# Antibody substitutions at a helical site on a USP8_dimer domain-containing protein

A cysteine, the only one in the site, lay on a helical surface where valines and isoleucines were bordered by charged residues. This surface belonged to the target, a USP8_dimer domain-containing protein from *Panagrellus redivivus*, of which the sequence used may be a single domain. All structures and binding effects were computed with a model, and none was measured.

Target sequence: MPLIKVCQSLDSLYNIAMAYLTEKDIEKAFGYFLRFVDAVVEQLPKHPNYSSITPEYNDKLCRRTIHAISTAEKLKTEIFKSYCS

Starting antibody Fv: VH: EVQLQESGPSLVKPSQTLSLTCSVTGDSMTRPFWSWIRKFPGNKLEYMGYIMNPGFTRYHPSLKSRISITRDTSKNQHYLQLSSVTTEDTATYYCANIALSYWGEGTLVTVSA VL: DIVLTQSPATLSVTPGDSVSLSCRASQSVNESLHWYQQKSHESPRLLIKYASERESGIPSRFSGSGSGTDFTLSINSVETEDFGMYFCQQDNKLPPTFGGGTKLEIK

Predicted starting complex, target first:
């Protein structure tokens, strides 16, 4: 799969996570944020052309990864509380 | 949970290279995303840089010519190298995840002749 | 680089007082402004993320507000365990940067 298609898939995962977050579907949002982080962390470095990622796109991925991790940690706590109430 | 621990020498001579290791244990969504931060005498914090993936690093502009951050994912470790140190590099060095929500204990490195 | 300016540099209070700490950014950081506490011989501890979101386990007496360039950390009814350094940090524009800190000390 071409690198640009991989990057488009990463953008889609993040946008889907944000959409579920806005709709207050915290379990789906949590799942999509985790999938986004896994794709950036575990899948993207294995692409043969990943070194061609621009510094500008890398900065975008970094900011989105920071936000995804922070939000997923918050959502994990909220999900746990909803099962314990 | 996630634990980060810095290791390396506590005393380095001027002009040498400071080398530190951060070891990460526990489950973490942030495993390959590492940051180094230092705290100078006088409580000033400086974000030194991060590594997201091999070949994707960002460094503080003032350190760009002297700093290298690398990682070994098979060992769950990441490394800081700072070359040509001076006494102004004396600080407590921390490793942290990219989101800065988990921090190591910190290690004081003194640069002295 | 985005410069974060914290004021006051030192705040001397009696336990039970309520205080506000200021952080001003040299350019807009939107809501990507975070607050940390650091006590002597400890690592920084995240208190507030994204201007106003309290981190899990942080007491409700801590609150944050602001957006853009002007941010405030408020502590209602300071407790003896709250004394120490407080730092703001932004990650809207890389590299992330920290403020110079505010020392909260007992009067």
């Amino acid at each position: 799969m071409p690198l640009i298609k991989v990057c488009q898939s990463l953008d889609s995962l993040y946008n889907i996570a944000m959409a579920y977050l806005t709709e207050k579907d915290i379990e789906k949002a949590f799942g999509y944020f985790l999938r986004f982080v896994d794709a950036v962390v575990e899948q993207l470095p294995k692409h043969p052309n990943y070194s061609s990622i621009t510094p500008e796109y890398n900065d975008k991925l970094c900011r989105r990864t920071i936000h995804a991790i922070s939000t997923a940690e918050k959502l994990k706590t909220e999900i746990f509380k909803s099962y314990c109430s | 949970e996630v634990q980060l621990q810095e290791s390396g020498p506590s005393l380095v001579k001027p002009s040498q290279t400071l080398s530190l290791t951060c070891s990460v244990t526990g489950d973490s969504m942030t495993r390959p995303f590492w940051s180094w931060i230092r705290k100078f005498p006088g409580n000033k914090l400086e974000y030194m840089g991060y590594i997201m993936n091999p070949g994707f690093t960002r460094y503080h502009p003032s350190l760009k010519s002297r700093i290298s951050i690398t990682r070994d994912t098979s060992k769950n470790q990441h490394y800081l190298q700072l070359s040509s140190v001076t006494t102004e590099d004396t600080a407590t060095y921390y490793c942290a995840n990219i989101a800065l929500s988990y921090w190591g204990e910190g290690t004081l490195v003194t640069v002295s002749a | 680089d985005i410069v974060l300016t914290q004021s006051p540099a030192t705040l001397s209070v009696t336990p039970g007082d309520s205080v506000s700490l200021s952080c001003r950014a040299s350019q807009s950081v939107n809501e990507s402004l975070h607050w940390y506490q650091q006590k002597s011989h400890e690592s920084p501890r995240l208190l507030i993320k994204y201007a106003s979101e309290r981190e899990s386990g942080i007491p409700s007496r801590f609150s944050g507000s602001g957006s853009g360039t002007d941010f405030t950390l408020s502590i209602n009814s300071v407790e003896t365990e709250d004394f120490g350094m407080y730092f703001c940090q932004q990650d809207n524009k890389l590299p992330p940067t920290f403020g110079g800190g505010t020392k909260l000390e007992i009067k």

Numbering is sequential along each chain. Antibody residues are marked VH or VL, and unmarked residues belong to the target. Initially, VH covered the nonpolar stretch around L34, V41 and I69, while VL reached H67, S70 and K74. Each candidate was made from, and compared with, the best design so far, called the template.

## VH F56S, VH A99V and VL D91W

Together, these substitutions were predicted to impair binding severely. VH F56 had rested against target Y50 and N58, while VH A99 and VL D91 had grazed I66. The candidate could not be placed reliably. Loss of the aromatic ring and crowding near I66 were both possible causes.

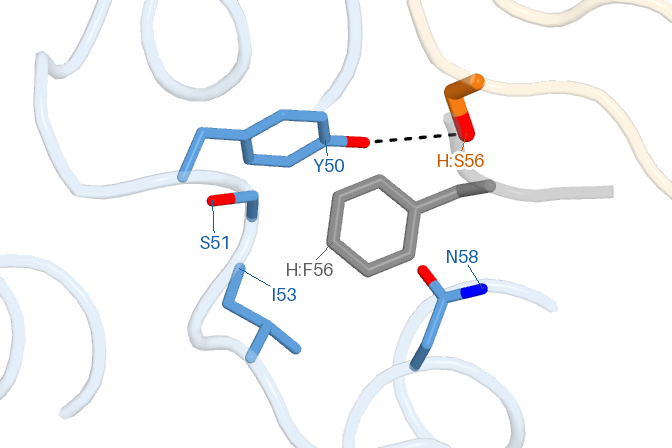
VH F56S near target Y50, S51, I53 and N58, with the old side chain gray, the new one orange and target residues blue. Here and below, any dashes link polar atoms that lie close in one sampled model; some don't hold up in repeat predictions, and the text doesn't count them.

## VH Y50R

Predicted binding was weaker with VH Y50R. The tyrosine had packed against C62, and no dependable complex emerged with arginine. A flexible, charged side chain was probably a poor substitute for a ring beside this largely nonpolar cysteine.

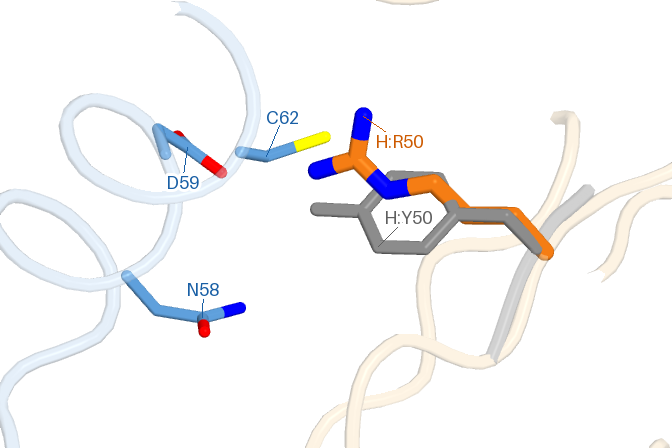
VH Y50R near target N58, D59 and C62.

## VL P96F

VL P96F was predicted to improve binding, and the candidate became the template. Proline had made no consistent contact, whereas phenylalanine reached both C62 and I66. The ring apparently covered enough hydrophobic surface to outweigh the loss of VL L94 packing against C62.

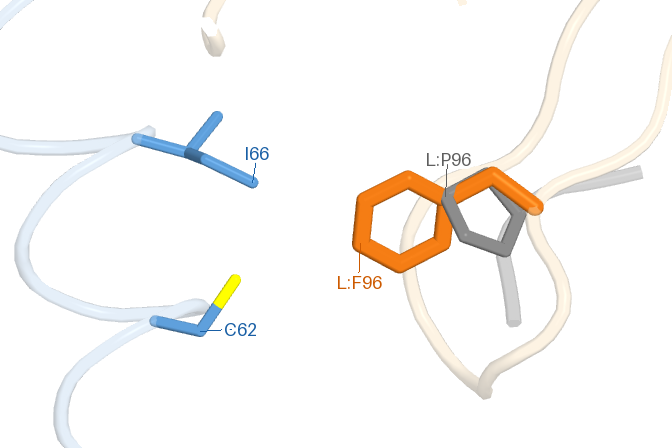
VL P96F with target C62 and I66.

## VH P32N, VL Y50M and VL F96L

Predicted binding was much weaker for this combination. In the template, VH P32 had brushed I69, VL Y50 had lain against H67 and hydrogen-bonded to its backbone, and VL F96 had covered C62 and I66. Removing two interface rings may have been costly, but the new complex was too uncertain to confirm this.

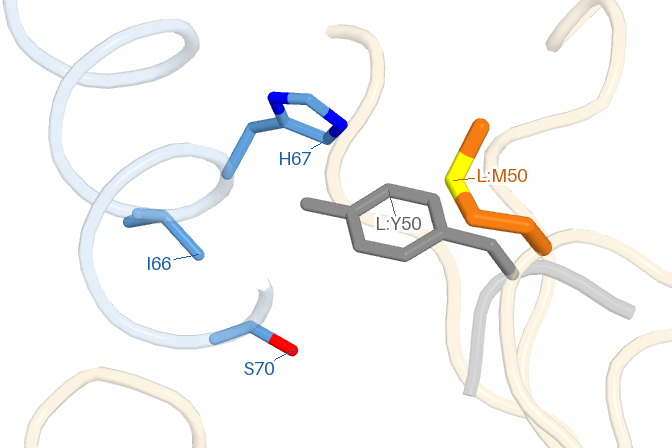
VL Y50M near target I66, H67 and S70.

## VH F56R

On its own, VH F56R was predicted to impair binding. Phenylalanine had packed against target Y50 and N58. Arginine kept the packing with target Y50 and formed hydrogen bonds to both residues and to the V40 backbone, while VL F96 lost its contact with C62. The new bonds may not have repaid the lost packing and the cost of partly burying a charge.

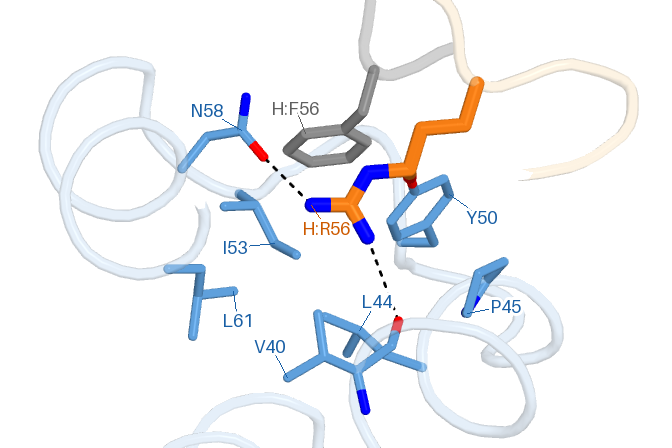
VH F56R among target residues including V40, P45, Y50 and N58.

## VH Y50E, VH N53R and VL D91E

This candidate had far weaker predicted binding. Previously, VH Y50 had covered C62, VH N53 had skimmed V41 and P45, and VL D91 had leaned on I66. No trustworthy arrangement was obtained. Replacing the VH Y50 ring with a charge was again a plausible liability, although its effect was not separated from the others.

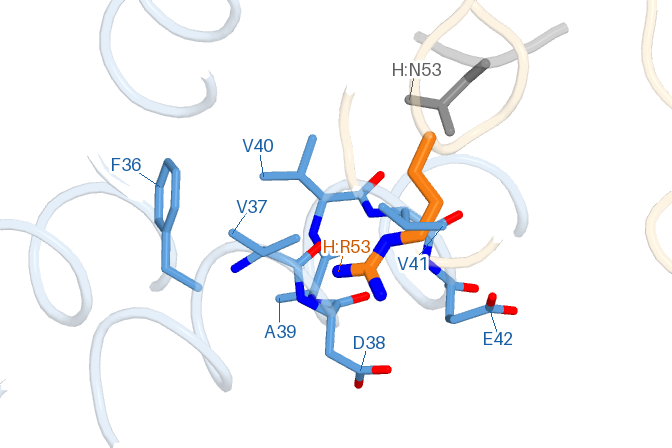
VH N53R, with the candidate superimposed on the earlier design's pose, beside target residues F36 through E42.

## VH Y102R

VH Y102R left predicted binding essentially unchanged and was not retained. The tyrosine had only grazed E73, and arginine found no lasting partner, suggesting a peripheral position. A new contact between VH P32 and V41 brought no evident benefit.

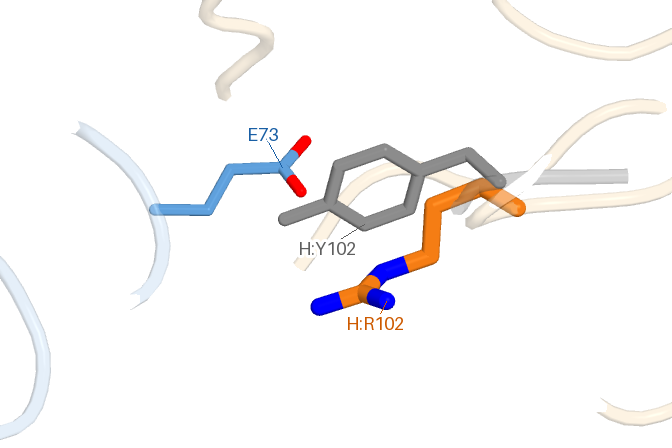
VH Y102R near target E73.

## VH R31F, VH G55R and VH F56R

Predicted binding was much stronger with these substitutions, and all three entered the template. The antibody shifted on the target. Whereas VH R31 had scarcely reached V41, VH F31 settled against L34, V37 and I69 and hydrogen-bonded to E73 through its backbone. Neither residue at VH 55 made a stable contact, and VH 56 moved from target Y50 and N58 to P45.

Elsewhere, VH T30 and VH N53 gained hydrogen bonds to E73 and E42, respectively, and VH M52 met V41. The salt bridge from VH R58 to D59 disappeared, as did the packing of VH Y50 against C62 and of VL D91 against I66. Placing a ring on a hydrophobic patch was a plausible source of the gain, especially as VH F56R alone had been unfavorable, but VH R31F was never tested separately.

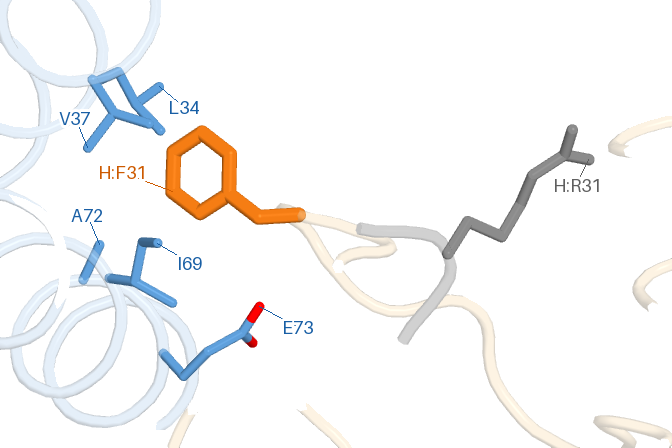
VH R31F, with the old antibody superimposed on the new pose, near target L34, V37, I69, A72 and E73.

## VL S32Y

VL S32Y was predicted to improve binding and was carried forward. Serine had made only marginal contact with R63, while tyrosine packed against it, probably because a broad aromatic face suits arginine's long chain and flat charged group. VH Y50 also regained C62, VH M52 reached T65, and VL E53 formed a salt bridge with K74, although VL L94 lost contact with C62.

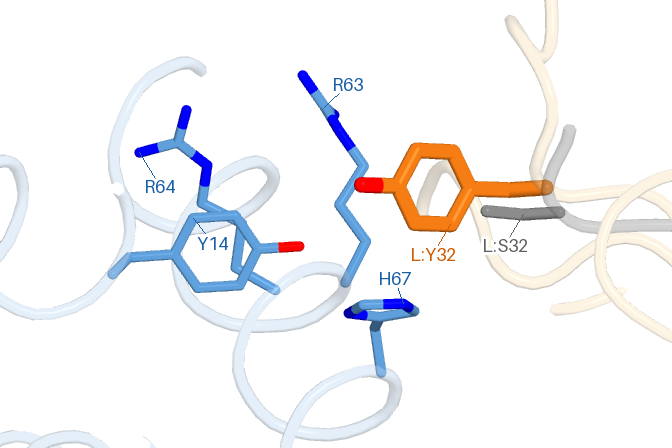
VL S32Y with target Y14, R63, R64 and H67.

## VH S28T, VL Y32D and VL F96Y

This set was predicted to impair binding greatly. VH 28 kept its backbone hydrogen bond to K76, but VL D32 hardly reached R63 despite its complementary charge, and VL Y96 held I66 without C62. VH Y50 also left C62 and VH A99 left S70, while VH R58 recovered its salt bridge with D59. Reduced packing around C62 and R63 offered the likeliest explanation, though no substitution was isolated.

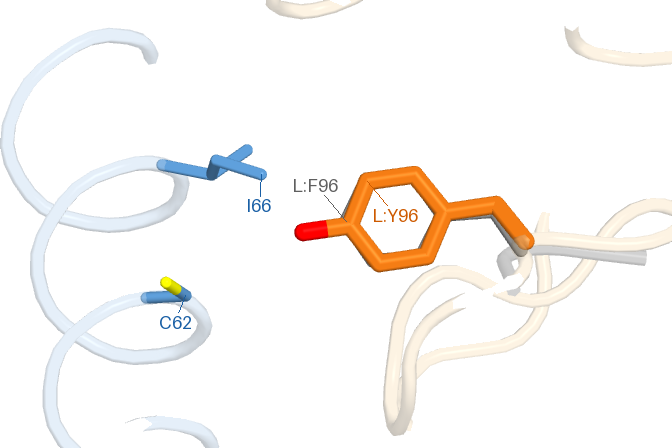
VL F96Y with target C62 and I66.

## VH T30I, VH N53S and VH R58Y

Predicted binding was stronger, making this candidate the new template. VH I30 exchanged threonine's side-chain hydrogen bonds to E73 and K76 for packing against F30, L34, A72, E73 and K76, while keeping its backbone bond to E73. VH S53 retained a hydrogen bond to the V41 backbone but gave up the one to E42. VH 58 went from a glancing contact with N58 to no persistent contact.

Among other adjustments, VH R56 reached V40, the VL L94 backbone bonded to D59, and VL F96 lost C62. The isoleucine packing was conspicuous, but this comparison could not assign the gain to it.

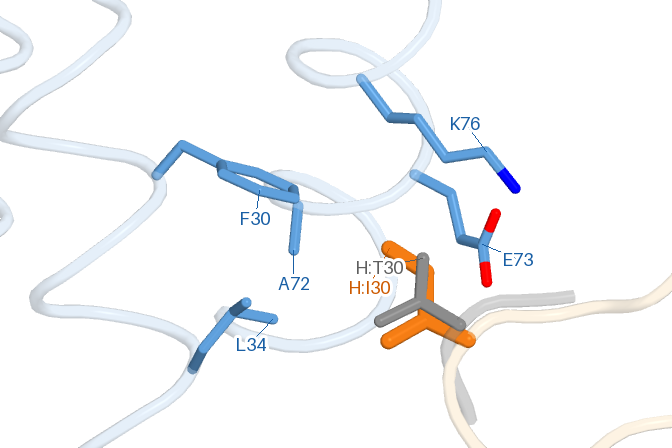
VH T30I among target F30, L34, A72, E73 and K76.

## VH Y50L, VL Y50G and VL D91A

These smaller side chains were predicted to impair binding. VH L50 only brushed C62, VL G50 lost the tyrosine's packing against H67, and VL A91 kept a faint contact with R63 but not I66. VL L94 and VL F96 gained C62 and VH R55 reached K46, while VH M29 and VH I98 lost E73 and I69, respectively. These rearrangements apparently failed to compensate for the trimmed side chains.

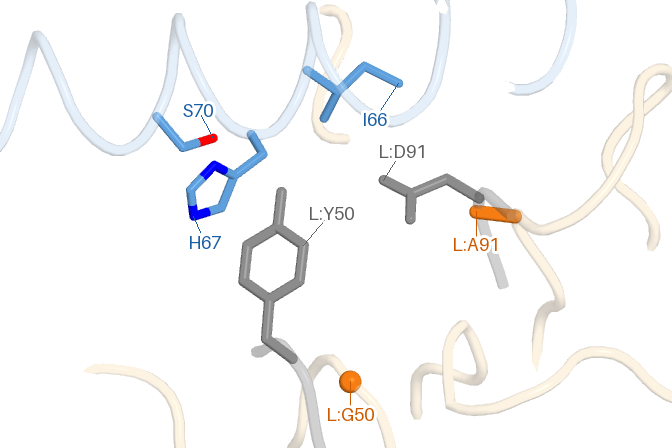
VL Y50G and VL D91A near target I66, H67 and S70.

## VH S28E

With VH S28E, predicted binding was about the same, and the template was kept. Like serine, glutamate made only slight contact with K76, so the opposite charges yielded no salt bridge.

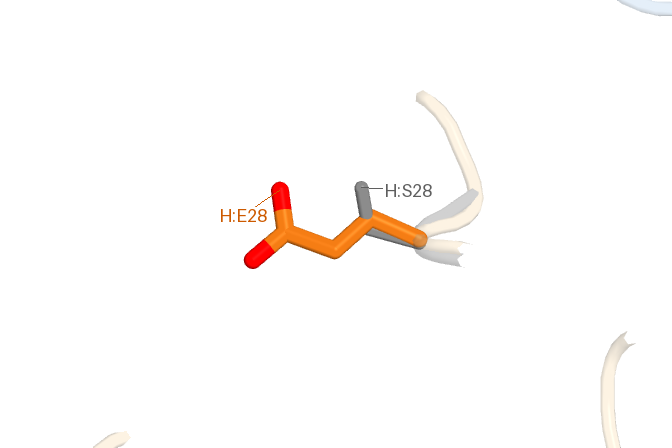
VH S28E, with no target residue near enough to be drawn.

## VH S28D

VH S28D made no appreciable difference to predicted binding and was not adopted. A marginal contact with K76 became a hydrogen bond from the aspartate's backbone, an interaction that needs no acidic side chain. Added hydrogen bonds from VL K49 to S70 and from VL Y50 to the H67 backbone gave no net advantage.

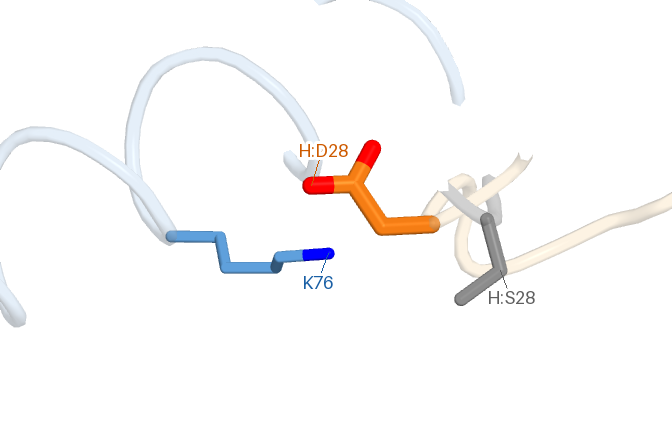
VH S28D beside target K76.

## VH I30T

The reversion VH I30T left predicted binding about level, so isoleucine stayed. Threonine surrendered the broad packing around F30, L34 and A72 and restored side-chain hydrogen bonds to E73 and K76. The position appeared to accept either chemistry, suggesting that the earlier gain owed more to VH N53S, VH R58Y or both.

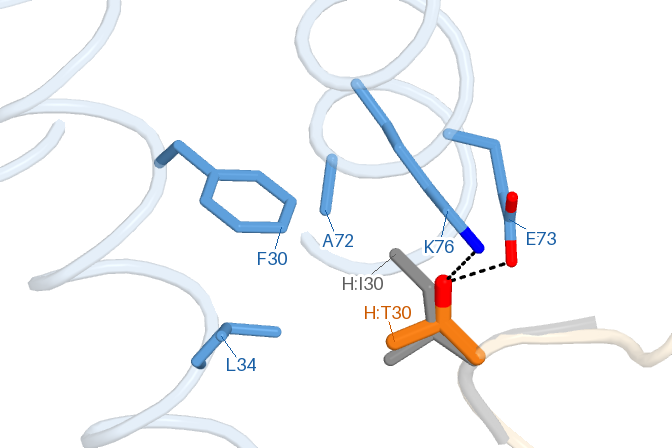
VH I30T among target F30, L34, A72, E73 and K76.

## VL L94H

Predicted binding was little changed by VL L94H, which was set aside. Histidine preserved the backbone bond to D59 and added a side-chain hydrogen bond to it, along with packing against C62. The contacts did not explain the lack of improvement.

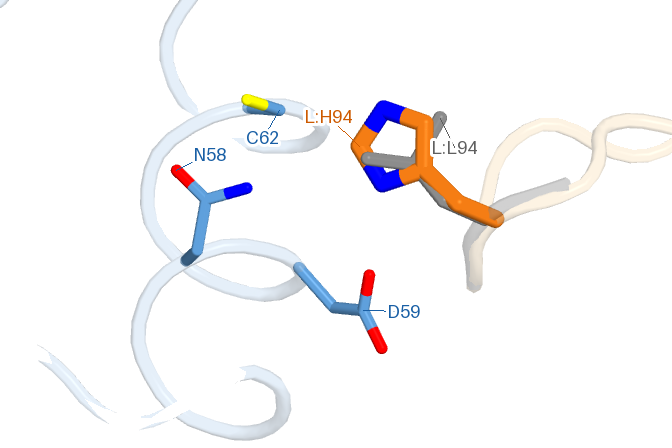
VL L94H near target N58, D59 and C62.

## VL K49R

The framework substitution VL K49R was predicted to be neutral for binding and was not kept. Arginine hydrogen-bonded to S70, which lysine had only grazed, but the salt bridge between VL E53 and K74 was lost. The two effects may have cancelled.

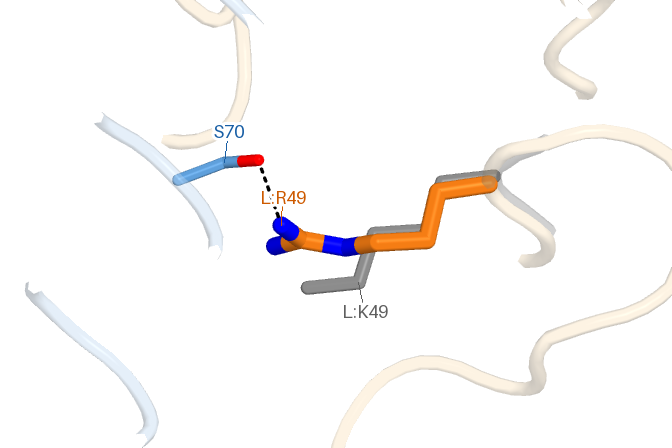
VL K49R beside target S70.

## The resulting design

The best design was the template established by VH T30I, N53S and R58Y. It also carried VH R31F, G55R and F56R, together with VL S32Y and P96F. Its predicted binding was much stronger than that of the starting antibody, and its interface was modelled with confidence.

Final sequences: VH: EVQLQESGPSLVKPSQTLSLTCSVTGDSMIFPFWSWIRKFPGNKLEYMGYIMSPRRTYYHPSLKSRISITRDTSKNQHYLQLSSVTTEDTATYYCANIALSYWGEGTLVTVSA VL: DIVLTQSPATLSVTPGDSVSLSCRASQSVNEYLHWYQQKSHESPRLLIKYASERESGIPSRFSGSGSGTDFTLSINSVETEDFGMYFCQQDNKLPFTFGGGTKLEIK

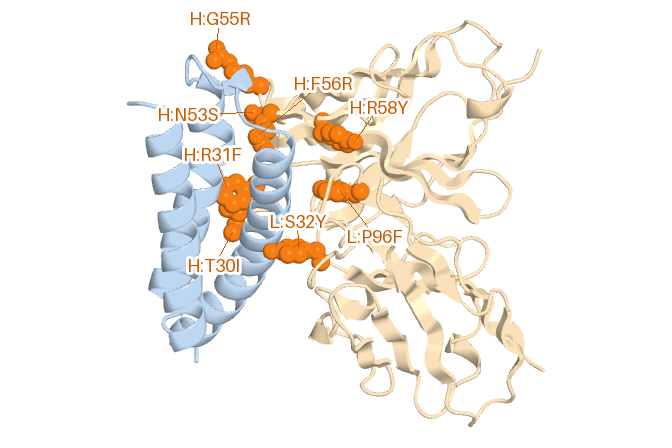
The final complex, with the target pale blue, the antibody pale orange and side chains that differ from the start as orange spheres.

## What the predictions favored

The predictions favored aromatic and aliphatic side chains across the nonpolar middle of the site. VH F31 and VH F33 covered the patch formed by L34, V37, V41 and I69, supported by VH M52 and VH I98, while VH Y50 met C62 and VL F96 met I66. At the polar border, the preferred design placed VL Y32 against R63 and VL Y50 against H67, paired VL E53 with K74, and made hydrogen bonds from VH S53 to the V41 backbone and from VL N92 to R63.

Changes to avoid included a charge at VH 50 and combinations that removed rings facing C62, R63, I66 or H67. Arginine at VH 56 was unfavorable alone and was retained only alongside VH F31 and VH R55. VH 30 accepted isoleucine or threonine, and the substitutions tried at VH 28, VH 102, VL 49 and VL 94 mattered little. Overall, stronger predicted binding tended to accompany new aromatic packing, whereas extra hydrogen bonds alone were a poor guide.